The target is a heavy metal transport/detoxification protein from Planomonospora sphaerica, or possibly one domain of it. The site in question combines the face of a helix with the edge of a neighbouring strand.

Target sequence: MRRRKHITTTTVYTFAGMTCRGCARTATAALDMLGTVREVTVDLPTGQATVVSDGPLPANQVADAVRRAGYELTTLRS

Starting design, a 72-residue minibinder: PPELERRVAELLAELMRRGMAASVILRFRKGKDGRLRETITINFKSGVREEMGADSADDYRRDIRFLERVLN

Structure prediction before any mutation:
Amino acid sequence: MRRRKHITTTTVYTFAGMTCRGCARTATAALDMLGTVREVTVDLPTGQATVVSDGPLPANQVADAVRRAGYELTTLRS
Amino acid sequence: PPELERRVAELLAELMRRGMAASVILRFRKGKDGRLRETITINFKSGVREEMGADSADDYRRDIRFLERVLN
Repeated sequence: MRRRKHITTTTVYTFAGMTCRGCARTATAALDMLGTVREVTVDLPTGQATVVSDGPLPANQVADAVRRAGYELTTLRS
Repeated sequence: PPELERRVAELLAELMRRGMAASVILRFRKGKDGRLRETITINFKSGVREEMGADSADDYRRDIRFLERVLN
């Protein structure tokens, strides 16, 4: 591993109402529009999502993006 | 292809509805070309774990064949 300027942040969310593949794809697409997301992993049907990003995601932008897709979220840990 | 994606989603939902899966994990990863690539991991209650790609039409067709066989 080297150390160019490469910082990743991992944040775990629970999305209320996210229990299907289509839901996960829609929420992931909304998060991807923030531009720094590298990976999203969703466990169905719990709705727990793990987001890996280049640096921290602004919490209000994440909440706004997923709310527009029809979901509510909380941060469980990072 | 939307039709194939929809079919995979239907089969996954049925597998969960029948209680055959302990978990279904969807991983979306952005490739170097900027496209999101999806993989699906199923941990069956039997203890079996299967991982399948969901990136191309060939992946979807293979996934559908597998899932239909499991739900047969």

The target's helix presents R21, A24, R25, T28 and D32, while its stretch from V37 to L44 lies alongside the binder's first strand. Every structure and outcome here is a computer prediction, with nothing measured in the lab. Each step makes one or more replacements in the binder and is compared with the reference, meaning the best design so far.

The first step is R27I, replacing an arginine in the binder's first strand that forms a salt bridge with target E39. The modelled interface is about as good as before. Isoleucine still rests against E39, which suggests that the charge pairing adds little.

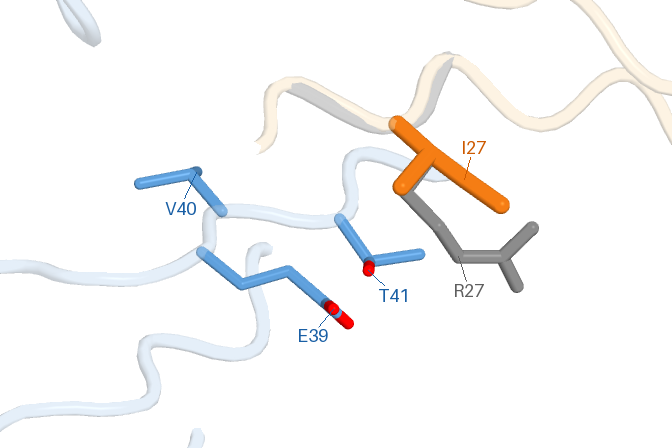
R27I beside target E39, V40 and T41, with the old side chain in gray, the new one in orange and target residues in blue. Throughout, dashed lines are the polar contacts of just the one model drawn; only those that persist from model to model count as bonds in the text.

Next door, R29Y replaces an arginine that only grazes target R38 and E39. By the model, binding is about equally likely. The tyrosine settles against E39, while binder L36 loses contact with target D32.

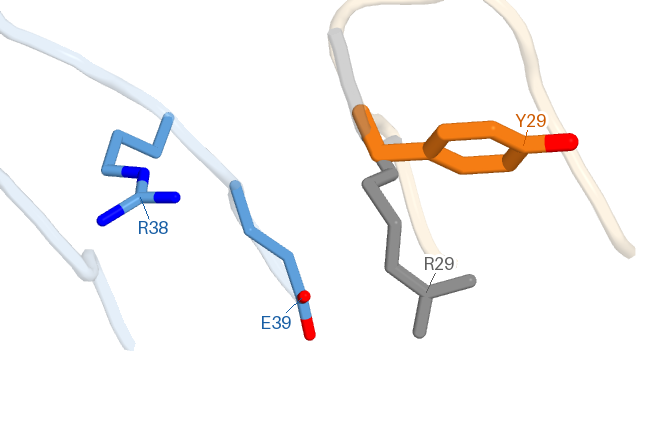
R29Y with target R38 and E39.

A9E, V24R, L26V and L36F come together. Binder A9 has no lasting contact, V24 touches target L44, L26 touches target R21 and L44, and L36 meets target D32. The modelled interface holds level. The new glutamate pairs with R21 and the phenylalanine reaches target T28 and V37 too, but binder positions 16 and 24 stop packing against L44. Gains and losses may cancel.

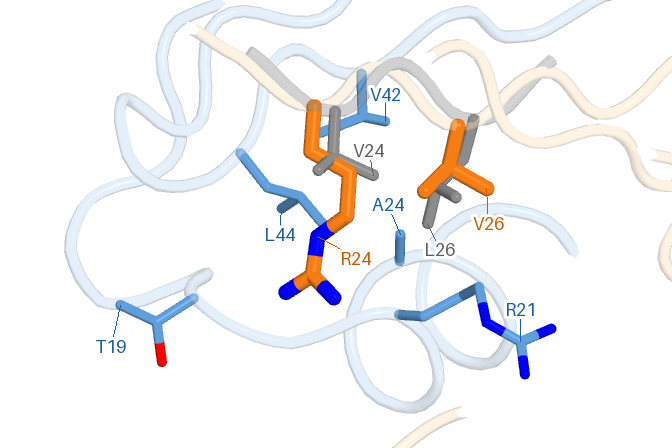
L26V and V24R near target R21, V42 and L44.

R27S puts a small polar residue in place of the arginine paired with target E39. The design is about as likely to bind, by the model. Serine merely brushes target V40 and T41, so the salt bridge again looks dispensable.

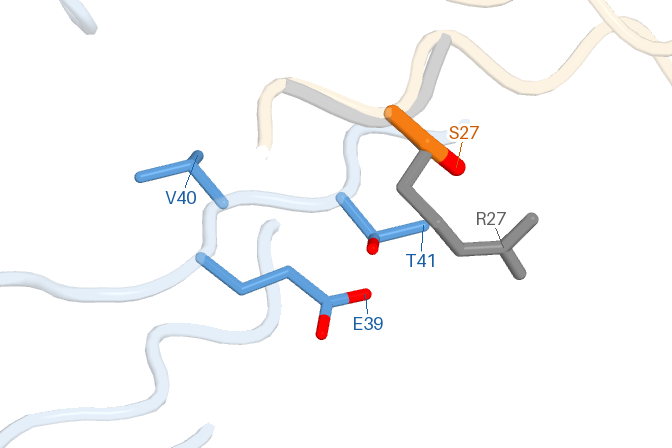
R27S with target E39, V40 and T41.

The next step combines E5R, L26I, R27K and F28W. Binder E5 and R27 pair with target R25 and E39 respectively, L26 contacts target R21 and L44, and F28 lies against target A24, R25, T28 and V40. The modelled interface deteriorates sharply. Isoleucine and lysine preserve the old contacts, but the new arginine brings positive charge close to R25, and the bulkier tryptophan extends to target V42. Repulsion or crowding could be responsible.

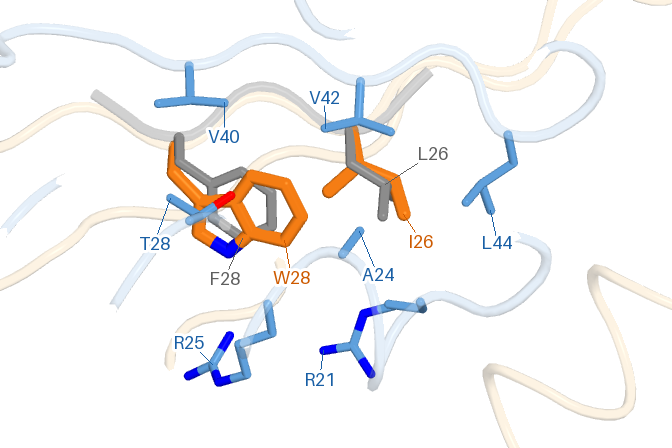
F28W and L26I among target R21, A24, R25, T28, V40, V42 and L44.

A9I, R27N, F28L and R29Q follow. They replace an uninvolved alanine, the two arginines near target E39, and the ring lying against the target's helix. By the model, this design is less likely to bind. The isoleucine touches target R21, the asparagine hydrogen-bonds to target E39 and T41, and the glutamine meets E39. However, the leucine misses target T28 and V40, and binder L36 leaves target D32. Thinner packing may contribute, though no single replacement can be blamed.

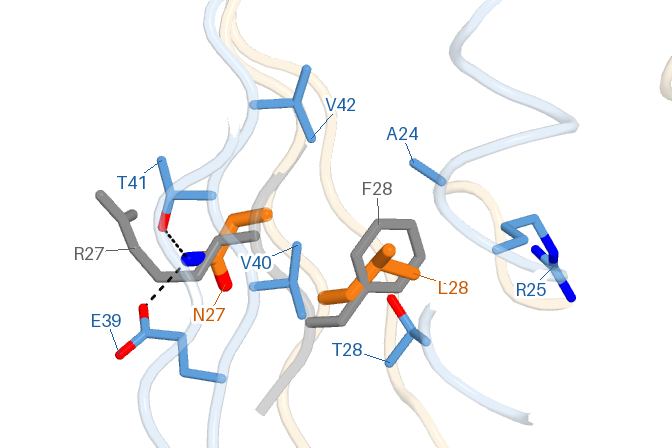
F28L and R27N near target A24, R25, T28, E39 and T41.

E5S removes the salt bridge between the binder's first helix and target R25. The modelled interface improves, and this design becomes the reference. The serine hydrogen-bonds to target R21, including through the backbone, and binder V8 and L12 now pack against that arginine. Binder K30 also gains a hydrogen bond to the backbone of target V37. A smaller residue may let the helix settle around R21.

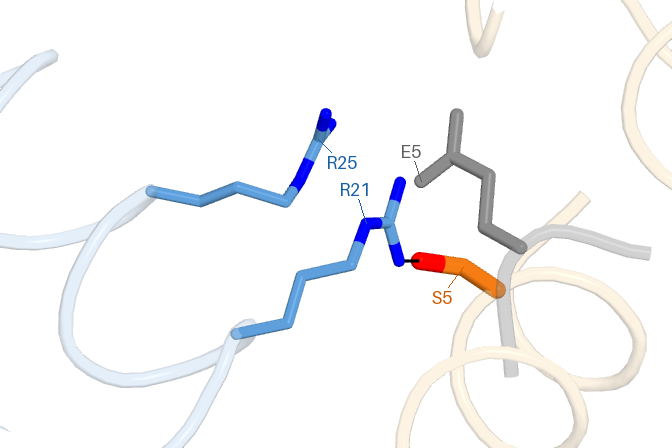
E5S with target R21 and R25.

F28G strips away the side chain touching target A24, R25, T28 and V40. Binding becomes far less likely, by the model. The backbone hydrogen bond to V40 survives, but the ring's packing vanishes, and binder S5 and V8 lose their hold on target R21. Glycine probably leaves a cavity and loosens the strand.

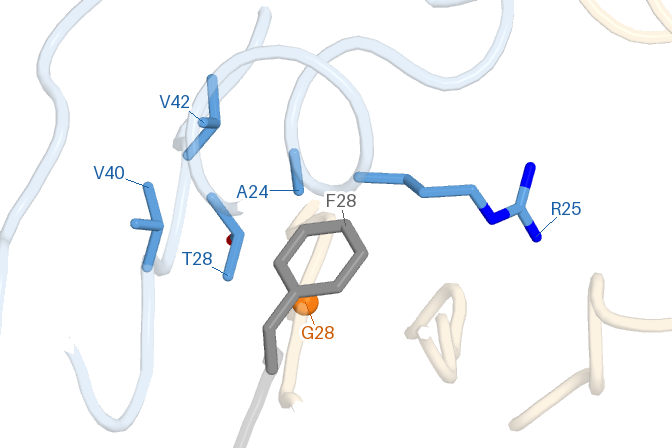
F28G facing target A24, R25, T28, V40 and V42.

A9S adds a hydroxyl to an alanine that just skims target R21. The modelled interface improves, so the reference now carries both serines. The new one hydrogen-bonds to R21, a likely source of the gain, since arginine offers several donors to a nearby oxygen.

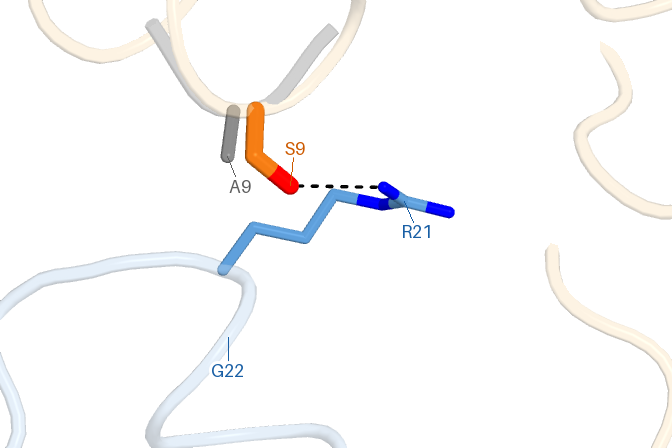
A9S beside target R21 and G22.

P1S, V24I, L26I and L36W are made together. Binder P1 has no stable contact, V24 and L26 share target L44, L26 also touches target R21, and L36 meets target D32. The result is more likely to bind, by the model, and all four enter the reference. The serine stays uninvolved, and both isoleucines keep the earlier contacts, with I26 adding target A24. The tryptophan spreads over target T28, D32, V37 and R38 and hydrogen-bonds to D32. Its broad ring is a plausible contributor, but this step does not isolate it.

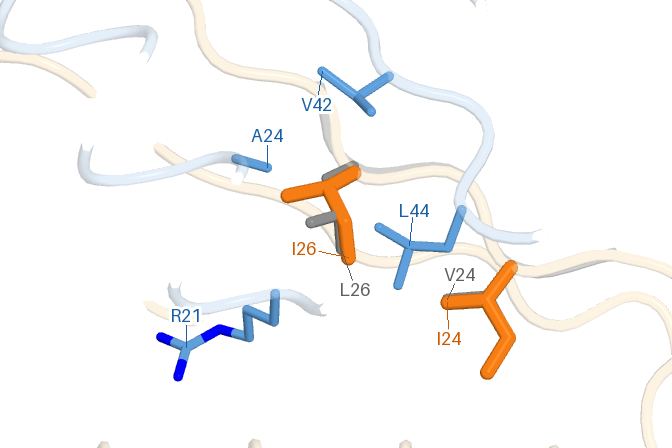
L26I and V24I with target R21, A24, V42 and L44.

E38D shortens an acid in the binder's second strand that bridges target R21 and R25. The modelled interface deteriorates severely. Aspartate keeps both salt bridges, yet binder S9 and W36 lose their hydrogen bonds to target R21 and D32, and binder K30 stops packing against target R38. Perhaps reaching the arginines with a shorter side chain pulls the binder out of position.

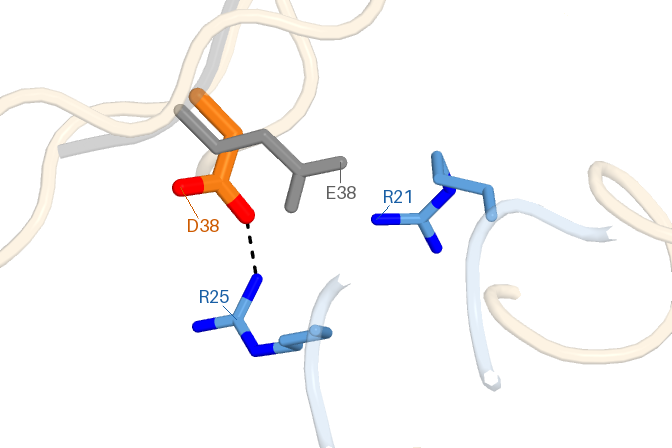
E38D with target R21 and R25.

F28L, now on its own, replaces the ring against target A24, R25, T28 and V40. The modelled interface neither improves nor deteriorates appreciably. Leucine retains R25, T28 and the backbone bond to V40, which is apparently enough in this reference.

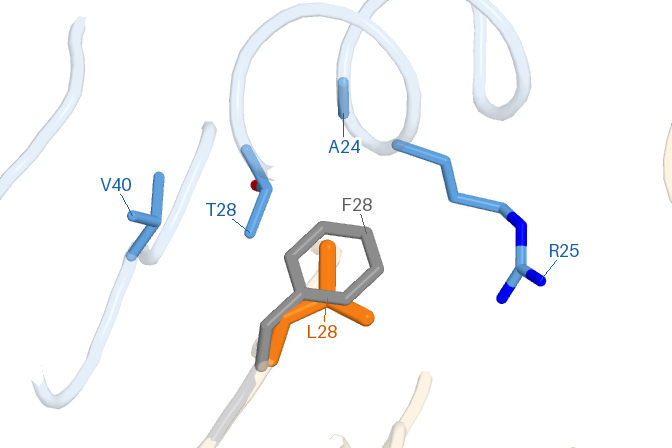
F28L facing target A24, R25, T28 and V40.

V8S replaces a valine resting against target R21. By the model, binding is less likely. The new serine hydrogen-bonds to R21, while binder S5 trades a hydrogen bond to R21 for one to target R25. This position seems better suited to nonpolar packing against the arginine.

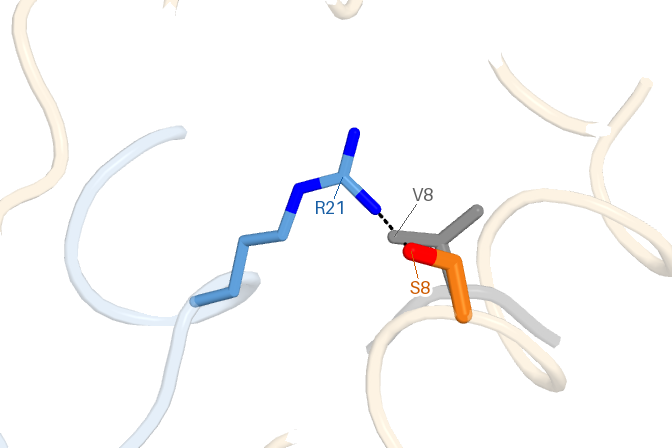
V8S beside target R21.

R27K changes the binder's partner for target E39 while keeping its charge. The modelled interface stays level. Lysine forms the same salt bridge, as one would expect of another long, basic side chain.

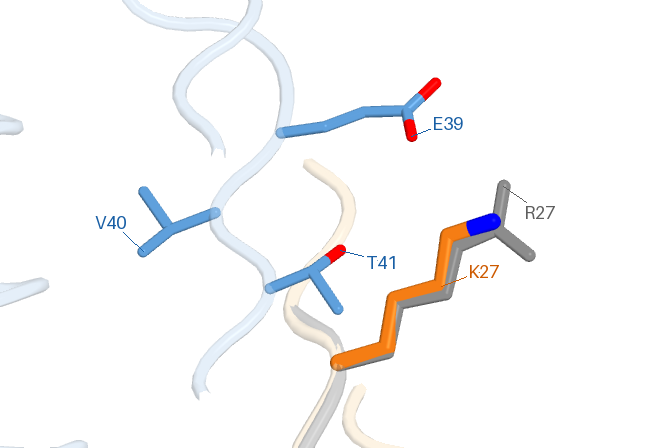
R27K with target E39, V40 and T41.

I26L arrives with R37S, R65A and F66Y. Of the old residues, only I26 has steady contacts, packing against target R21, A24 and L44. The design is about as likely to bind, by the model. Leucine gives up A24, apparently a minor contact, and the other three remain out of the interface.

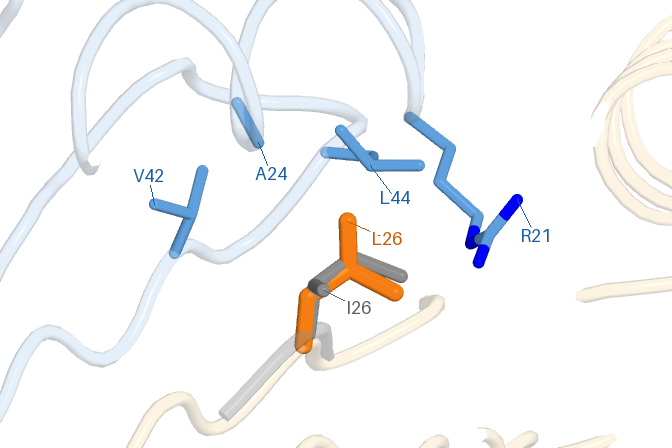
I26L near target R21, A24, V42 and L44.

R27G removes the whole side chain that pairs with target E39. The modelled interface fares much the same. Glycine scarcely meets the target, and binder R29 also loses E39, further evidence that this glutamate matters little.

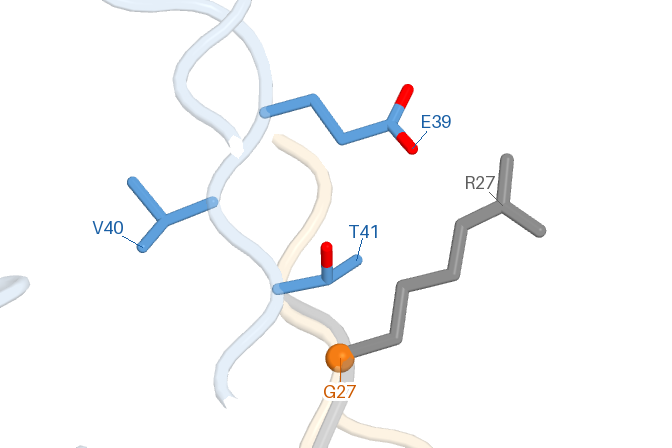
R27G with target E39, V40 and T41.

S23Y enlarges a residue in glancing contact with target D43. By the model, the likelihood of binding hardly moves. Tyrosine only brushes target D43 and L44. Binder I25 gains packing against D43 as binder I24 loses it against L44, possibly an even trade.

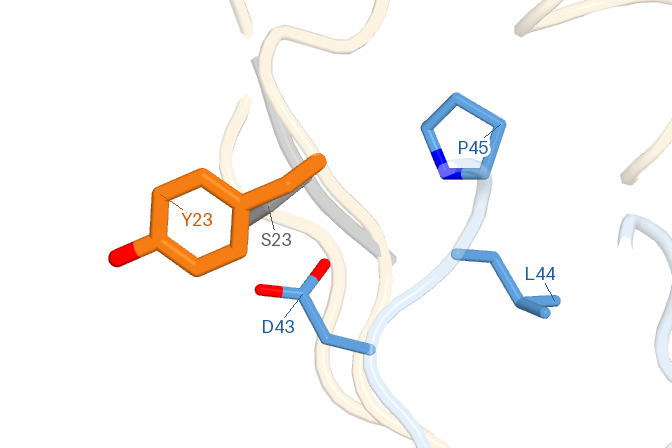
S23Y near target D43, L44 and P45.

V8W, R27N, F28M and R29Y are combined. Binder V8 touches target R21, R27 and R29 contact target E39, and F28 sits against target A24, R25, T28 and V40. The modelled interface deteriorates greatly. Asparagine and tyrosine still engage E39, but methionine does not pack against A24 or V40. Tryptophan touches R21, while binder S5 and S9 lose their hydrogen bonds to it. The large ring may displace the serines, although its effect cannot be separated from the other replacements.

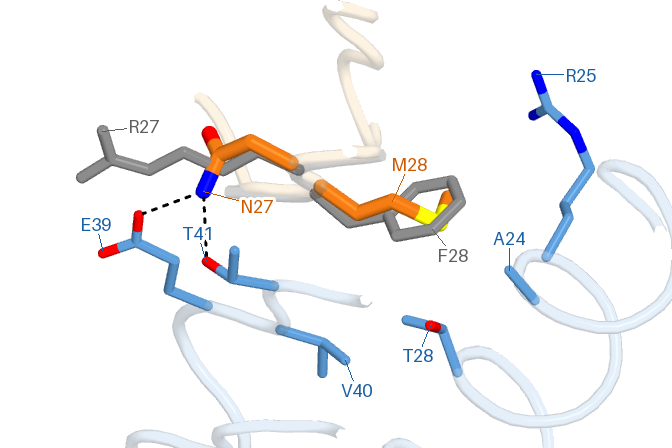
F28M and R27N near target A24, R25, T28, E39, V40 and T41.

The best design overall carries P1S, E5S, A9S, V24I, L26I and L36W. By the model, it is far more likely to bind than the start, and its interface is predicted with confidence.

Final sequence: SPELSRRVSELLAELMRRGMAASIIIRFRKGKDGRWRETITINFKSGVREEMGADSADDYRRDIRFLERVLN

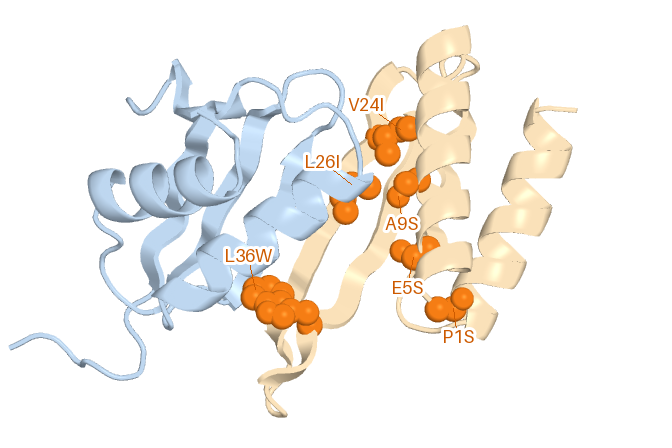
The final complex, with the target in pale blue, the binder in pale orange and side chains that differ from the start as orange spheres.

For this target, the predictions favor a binder strand whose positions 24, 26, 28 and 30 pair backbone to backbone with target L44, V42, V40 and R38. Hydrophobic side chains fill in around it. The best design has isoleucines at 24 and 26 and tryptophan at 36, which are supported as a group, and phenylalanine at 28, where leucine is also tolerated.

Around target R21, the predictions favor serines at binder positions 5 and 9, a compact nonpolar valine at 8, and a glutamate at 38 that also reaches target R25. Binder position 27 accepts widely varying side chains, and 23 and 29 each tolerate tyrosine. The replacements to avoid, by the model, are glycine at 28, aspartate at 38 and serine at 8. Arginine at 5 and tryptophan at 8 or 28 also merit caution, though that evidence comes only from combined replacements.